Side-chain swaps in a nanobody modelled against a Cellvibrio DUF2442 protein

The target was the DUF2442 domain-containing protein of Cellvibrio sp. PSBB006, or possibly one domain of it: MPELSVKKAKHIKSHILDIEFSDGEHRLVDFAPFIFSVGHPDYERYKSESGFLTFKIEDGNLNWDDYTMIFPVEDLYSGKLAR

The starting nanobody, numbered sequentially along its chain, was: EVQLVESGGGLVQAGGSLRLSCAASGFTFRILVSTWYRQAPGKEREWVAAIFRGDVIVYADSVKGRFTISRDNSKNTVYLQMNSLKPEDTAVYYCNVLVKRPGRPARRYWGQGTQVTVSS

Modelled complex:
């Protein structure tokens, strides 16, 4: 069985995505705690919804701006990262 | 491909310290995100700490203030400095890296794990 991957991501509101994984499971992941706490200039554009919504699913990964912001799929699945 | 080797585990008394290392080797690659997990017998795997692009670091609440994640990009090595260890920290610790190679999809790699045992 291939490793866990992201199949679909649907914007719910603000910085929350409903992520469907390769095993059919769904997780609501809130990225705001990460985005607003990081303080590094590379992440500033993601504070706006329009910047946040530039994500793409590539090779089973949820990817922003050619890997500027990316999270290991298992971290998304666990929900811990978005705390 | 890419190989990960964890080291630095062992037996230590409560209040002690250990430093874990996770060295990545292989053909040309970039590490995008490094994450430490741990798993105690009979429990689910627990996310511990991660280091992202720009040295952005996140910790689980249970280890915040006691553990420090860091990296040395010249050695492709990520570290976990564990201070003020408690018996509850006893687990097999795993490193996970998200790696990008030219012309290849980004992929996750897991180490085999290193045992940390904290005696009371």
């Amino acid at each position: 069985m291939p490793e866990l991957s992201v199949k679909k991501a649907k914007h719910i509101k603000s910085h929350i995505l409903d992520i469907e994984f390769s095993d059919g499971e769904h997780r609501l992941v809130d990225f705001a705690p990460f985005i607003f706490s990081v303080g590094h200039p590379d992440y500033e554009r993601y504070k706006s919804e329009s910047g946040f919504l530039t994500f793409k699913i590539e090779d089973g990964n949820l990817n922003w701006d050619d890997y500027t912001m990316i999270f290991p799929v298992e971290d998304l699945y666990s929900g811990k990262l978005a705390r | 491909e890419v190989q990960l080797v964890e080291s630095g585990g062992g037996l230590v008394q409560a209040g002690g310290s250990l430093r874990l290392s996770c060295a990545a080797s292989g053909f040309t690659f970039r590490i995008l995100v490094s994450t430490w997990y741990r798993q105690a017998p009979g429990k689910e795997r627990e996310w511990v700490a991660a280091i992202f692009r720009g040295d952005v670091i996140v910790y689980a609440d249970s280890v915040k203030g006691r553990f420090t994640i860091s990296r040395d990009n010249s050695k492709n090595t990520v570290y976990l400095q564990m201070n003020s260890l408690k018996p509850e920290d006893t687990a097999v610790y795993y490193c996970n890296v998200l790696v990008k190679r030219p012309g290849r999809p980004a992929r996750r790699y897991w180490g085999q794990g290193t045992q940390v045992t904290v005696s009371s």

All structures were predicted, and every judgement of binding was computed from their interfaces rather than measured.

The first candidate carried Phe52→Ile + Gly54→Ser in the binder's CDR2. Phe52 had rested against the target's Phe34 and Phe71, while Gly54 only grazed its His40. With these swaps, binding was predicted to weaken, and the starting design remained the current lead. No reliable pose emerged, so neither swap could be singled out.

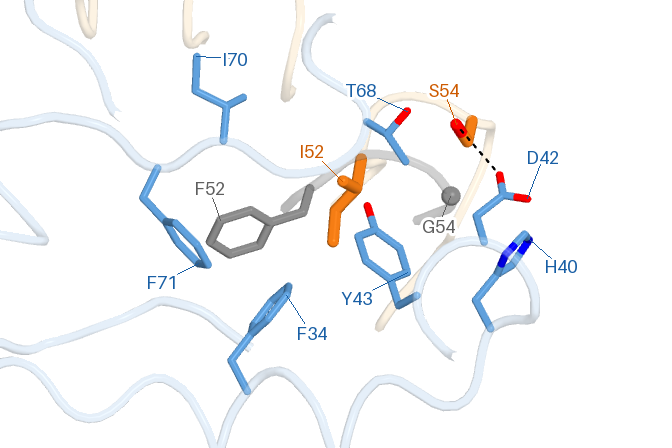
Phe52→Ile + Gly54→Ser near the target's Phe34, His40 and Phe71, with old side chains gray, new ones orange and target residues blue. Here and below, any dashes link polar atoms that lie close in one sampled model; the description keeps to bonds found in a majority of the models.

Val33→Ile + Phe52→Tyr altered the same ring together with a CDR1 valine that lay on the target's Ile70 and Pro72. This yielded a binder expected to grip about as firmly as the current lead, which stayed in place. Ile33 additionally reached the target's Phe71, and Tyr52 kept both aromatic partners. Gains elsewhere may have been offset by the loss of a salt bridge from the binder's Arg53 to the target's Asp42.

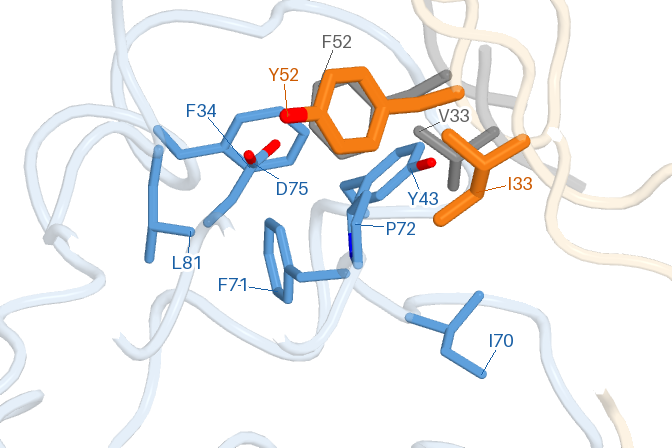
Val33→Ile + Phe52→Tyr near the target's Phe34, Ile70, Phe71 and Pro72.

Phe52→Ile + Gly54→Thr again replaced the ring on the target's Phe34 and Phe71 and the glycine beside its His40. The result was a predicted loss of affinity, and the pair was dropped. The complex was again too uncertain to interpret, although the shared isoleucine was a plausible cause.

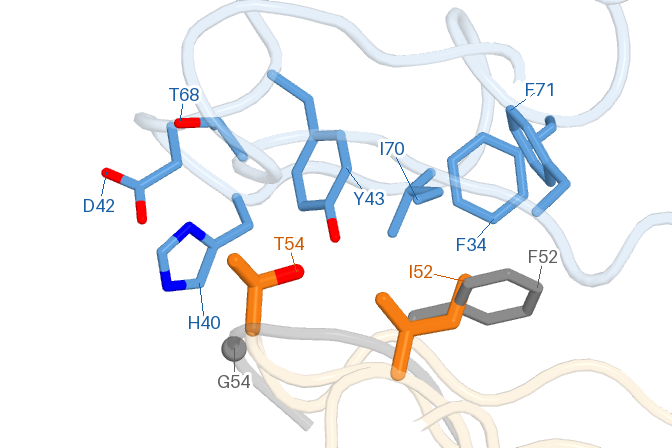
Phe52→Ile + Gly54→Thr, laid onto the earlier pose, near the target's Phe34, His40 and Phe71.

Val58→Asn put an amide in place of a CDR2 side chain touching the target's Phe34. The computation placed it about level with the current lead, and it was not kept. Asn58 hydrogen-bonded to the backbone of the target's Leu81 and met Ala82, while the binder's Tyr37 lost its bond to the target's Asp75. The position apparently tolerated a polar group.

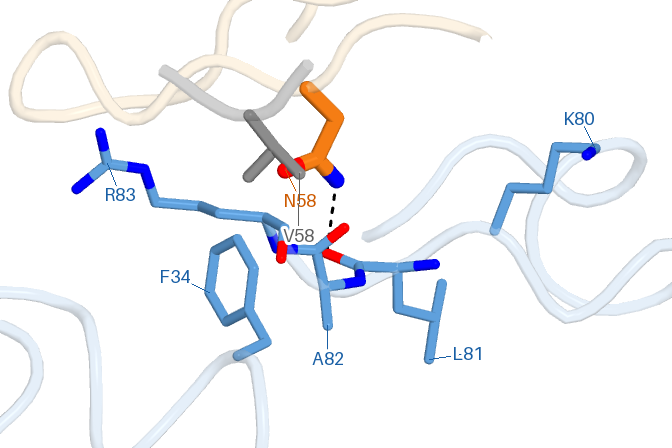
Val58→Asn near the target's Phe34, Leu81 and Ala82.

Phe52→Ile was then tested alone, removing the ring that met the target's Phe34 and Phe71. Once it was introduced, modelled binding weakened, and the current lead stood. No dependable pose was found, so this swap sufficed to unsettle the prediction. A shorter, branched side chain probably could not replace a flat ring among the target's aromatics.

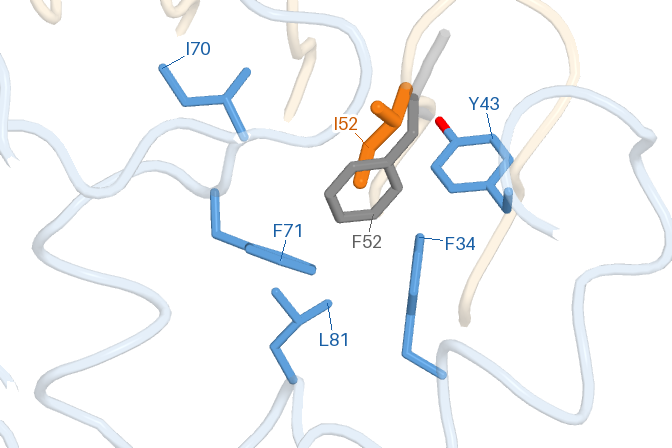
Phe52→Ile, laid onto the earlier pose, near the target's Phe34 and Phe71.

Val56→Asn + Ala106→Phe spanned two binder loops. Val56, in CDR2, had touched the target's Phe34, Val38 and Tyr43; Ala106, in CDR3, had lain on its Tyr67 and made a backbone hydrogen bond to its Asn61. The pair gave a binder predicted to hold less firmly than the current lead and was discarded. Without a trustworthy pose, polarity at 56 and bulk at 106 remained equally possible explanations.

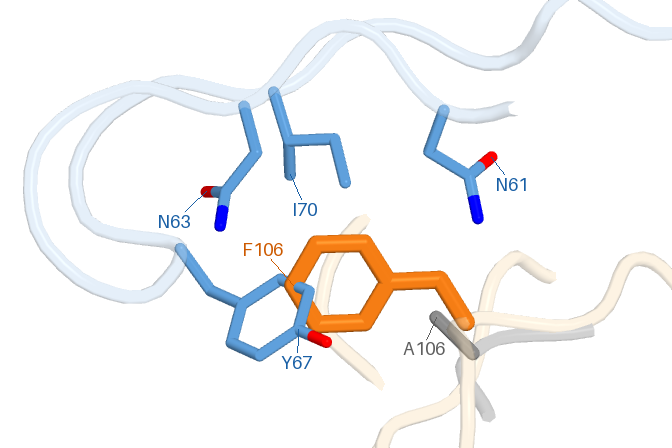
Ala106→Phe, laid onto the earlier pose, near the target's Asn61 and Tyr67.

Ile57→Thr + Ala106→Val combined a CDR2 position lacking steady target contact with the alanine beside the target's Asn61 and Tyr67. This candidate showed a predicted affinity gain and became the current lead. Val106 packed against both target residues, while Thr57 still had no steady partner. Extra nonpolar surface at 106 was a likely contributor, though the swaps were not separated.

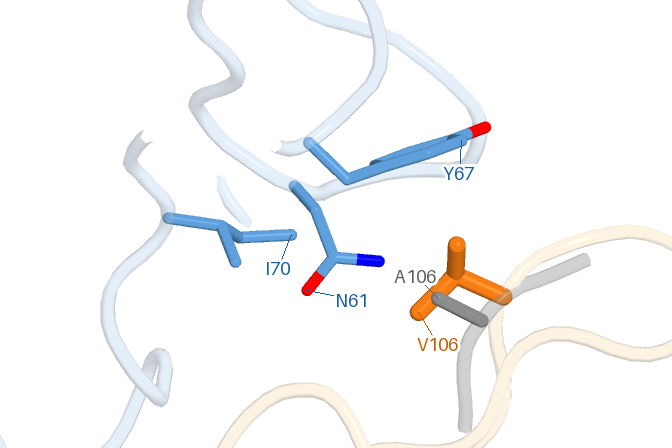
Ala106→Val near the target's Asn61 and Tyr67.

Phe52→Tyr next added a hydroxyl to the ring lying on the target's Phe34 and Phe71. In predicted binding it ranked alongside the current lead, which was retained. Tyr52 kept both contacts, suggesting that the six-membered ring did the work and the hydroxyl added little.

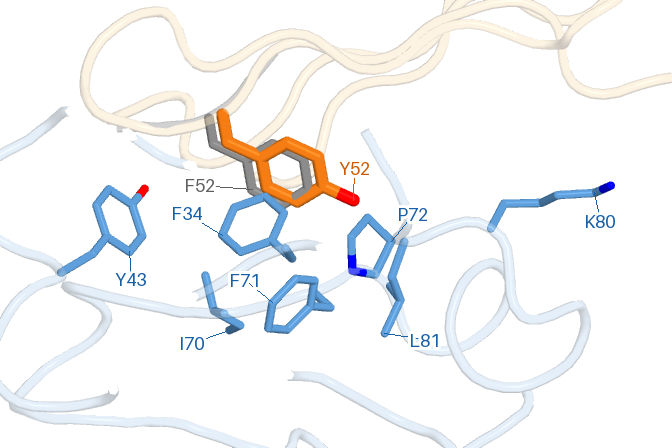
Phe52→Tyr near the target's Phe34 and Phe71.

In the candidate Val56→Ile + Pro105→Lys + Val106→Leu, the outgoing residues had touched the target's Phe34 and Val38, its Asp59, and its Asn61 and Tyr67, respectively. With all three introduced, binding was predicted to improve, and this became the current lead. Ile56 extended to the target's Tyr43 and Arg83, Lys105 stayed on Asp59, and Leu106 added Glu58 and a backbone hydrogen bond to Asp59. The binder's Arg30 also gained a salt bridge to the target's Asp66. Larger aliphatic side chains plausibly filled the interface better, but no swap could be credited individually.

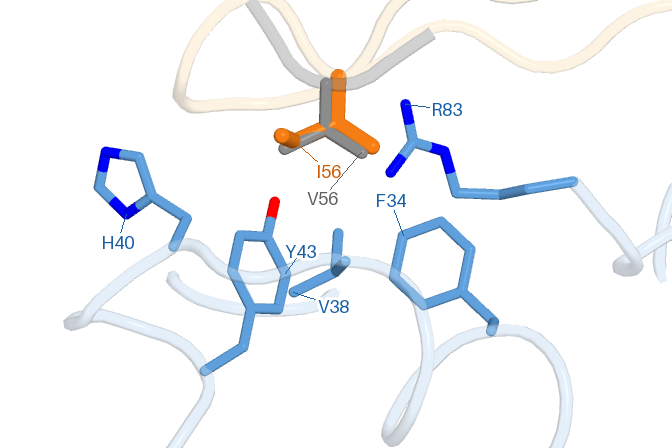
Val56→Ile near the target's Phe34, Val38, Tyr43 and Arg83.

Arg53→Ser shortened a CDR2 residue that had formed a salt bridge with the target's Asp42, a backbone hydrogen bond with Tyr43 and a contact with Thr68. It yielded a binder with a far weaker predicted grip than the current lead and was rejected. Ser53 only brushed the target's Tyr67, and the binder shifted, pulling its Val33 off the target's Ile70 and Pro72. The arginine's reach and charge had probably anchored the loop on this acidic surface.

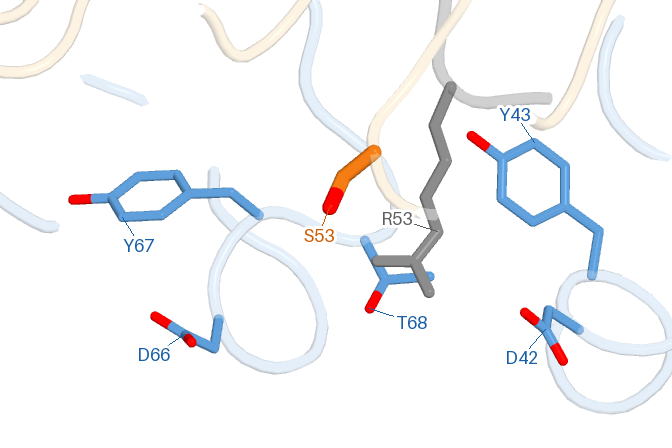
Arg53→Ser near the target's Asp42, Tyr43, Tyr67 and Thr68.

Arg30→Ser + Phe52→Trp replaced the CDR1 partner of the target's Asp66 and enlarged the ring that now touched its Phe34, Phe71 and Pro72. A large loss of affinity was predicted, and neither swap was kept. Ser30 found no steady contact. Trp52 bonded to the backbone of the target's Ile70, but the binder's Val33 lost its packing. Either the missing charge or the added bulk could have been responsible.

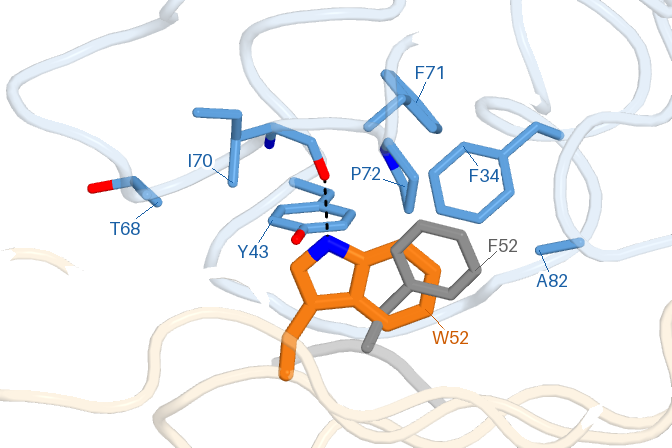
Phe52→Trp near the target's Phe34, Ile70, Phe71 and Pro72.

Arg53→Leu + Val58→Thr + Lys105→Arg changed the binder's link to the target's Asp42, Tyr43 and Thr68, the valine on its Phe34 and Arg83, and the lysine on its Asp59. Modelling placed the candidate far below the current lead, and it was set aside. In a shifted pose, Leu53 met only the target's Tyr67, while Thr58 and Arg105 kept their predecessors' partners. Losing Arg53 was the likeliest cause, since a nonpolar side chain could not pair with an aspartate.

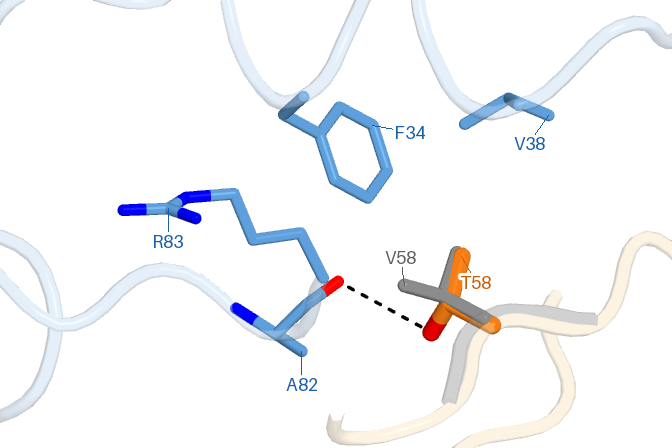
Val58→Thr, with the old binder laid onto the new pose, near the target's Phe34, Ala82 and Arg83.

Arg53→Asn + Lys105→Thr substituted neutral polar residues for the basic ones facing the target's Asp42 and Asp59. With this pair, binding was expected to weaken sharply, leaving the current lead unchanged. The pose moved, and Asn53 had no lasting partner. Thr105 hydrogen-bonded to the target's Glu3 and touched several other residues, but this apparently could not compensate for the missing arginine.

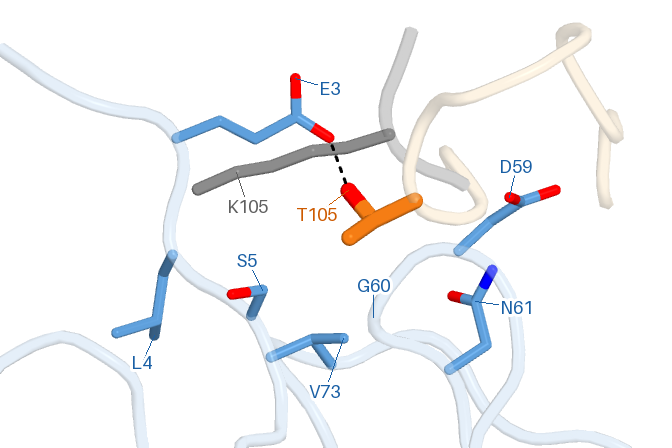
Lys105→Thr, with the old binder laid onto the new pose, near the target's Glu3, Ser5, Asp59 and Gly60.

Arg30→Pro + Ile56→Phe + Lys100→Leu involved all three binder loops. Arg30 had paired with the target's Asp66, Ile56 had touched its Phe34, Val38, Tyr43 and Arg83, and Lys100 had lain on its Tyr67. The resulting binder was predicted to hold much less firmly than the current lead and was abandoned. No credible pose was obtained, so contacts offered no explanation.

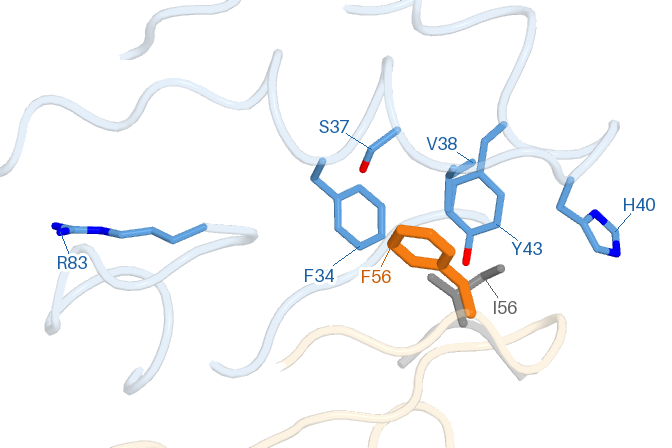
Ile56→Phe near the target's Phe34, Val38, Tyr43 and Arg83.

Phe52→Trp alone enlarged the ring against the target's Phe34, Phe71 and Pro72. Predicted affinity fell steeply, and the current lead was kept. Trp52 retained both aromatic partners and bonded to the backbone of the target's Ile70, but left Pro72, while the binder's Ile56 and Thr57 lost the target's Arg83. The indole was probably too large to fit without disturbing its neighbours.

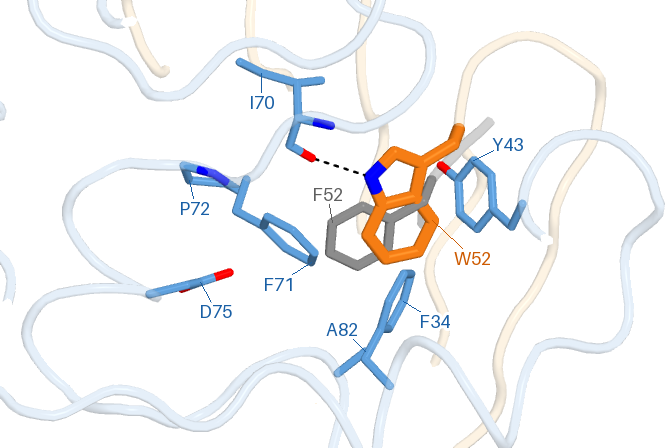
Phe52→Trp near the target's Phe34, Ile70, Phe71 and Pro72.

Thr35→Tyr + Leu98→Thr + Leu106→Tyr altered a CDR1 residue skimming the target's Pro72 and Asp75, a CDR3 leucine on its Ile70, and the leucine against its Glu58, Asp59, Asn61 and Tyr67. The prediction ranked this candidate far beneath the current lead, and it went no further. The pose shifted, and Tyr35 and Tyr106 hydrogen-bonded to the target's Ile70 backbone and Asp66, respectively. However, Thr98 scarcely reached Ile70, and the binder's Leu32 left it. Lost nonpolar packing may have outweighed the new bonds.

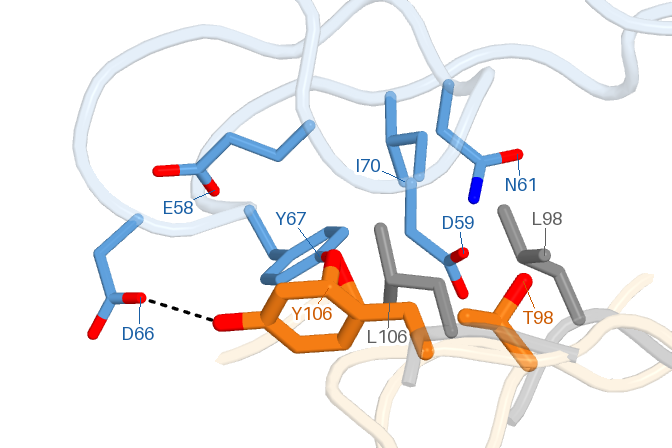
Leu98→Thr + Leu106→Tyr near the target's Asp59, Asp66, Tyr67 and Ile70.

Val33→Leu lengthened the CDR1 side chain resting on the target's Ile70 and Pro72. With this swap, binding was predicted to improve greatly, and the candidate became the current lead. Leu33 touched only Pro72, and the binder settled into a new pose. Its Arg53 now engaged the target's Asp66, its Trp47 lay on the target's Ala82 and Arg83, and its Tyr37 and Trp47 gave up hydrogen bonds to the target's Asp75. Leucine may have permitted a better overall fit, but similar rearrangements had accompanied losses, so the contacts did not fully explain the gain.

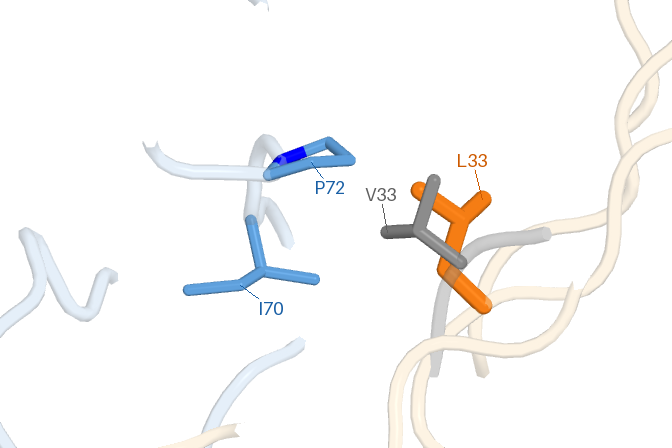
Val33→Leu near the target's Ile70 and Pro72.

This design was the best overall, with a confidently modelled interface and far stronger predicted binding than the start. It carried Val33→Leu + Val56→Ile + Ile57→Thr + Pro105→Lys + Ala106→Leu.

Its sequence was: EVQLVESGGGLVQAGGSLRLSCAASGFTFRILLSTWYRQAPGKEREWVAAIFRGDITVYADSVKGRFTISRDNSKNTVYLQMNSLKPEDTAVYYCNVLVKRPGRKLRRYWGQGTQVTVSS

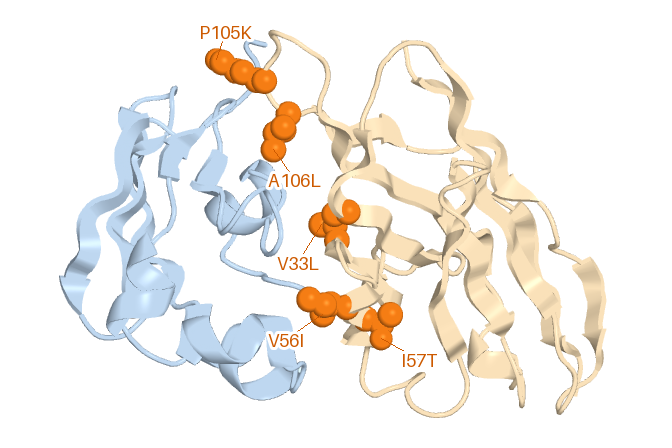
The final complex, with the target pale blue, the binder pale orange and side chains differing from the start shown as orange spheres.

Overall, the predictions favored moderately sized nonpolar side chains on the target's hydrophobic surface, flanked by basic residues facing its aspartates. Binder position 52 called for a six-membered aromatic ring against the target's Phe34, and position 33 did best with leucine on its Pro72. Leu98 covered the target's Ile70 and Pro72, Ile56 met its His40 and Tyr43, and Leu106 lay across its Asp59, Asn61, Tyr67 and Ile70, although these three were never varied alone. Among the charged positions, the evidence was strongest for Arg53, which finally shared the target's Asp66 with Arg30; the binder's Lys100 and Arg108 paired with the target's Asp59 and Asp75, respectively.

The predictions disfavored isoleucine or tryptophan at 52 and every replacement tried for Arg53. Aromatic residues at 35, 56 or 106 appeared only in combined swaps that lowered predicted binding, and so warranted caution. New hydrogen bonds generally seemed a poor trade for close packing or a well-placed salt bridge.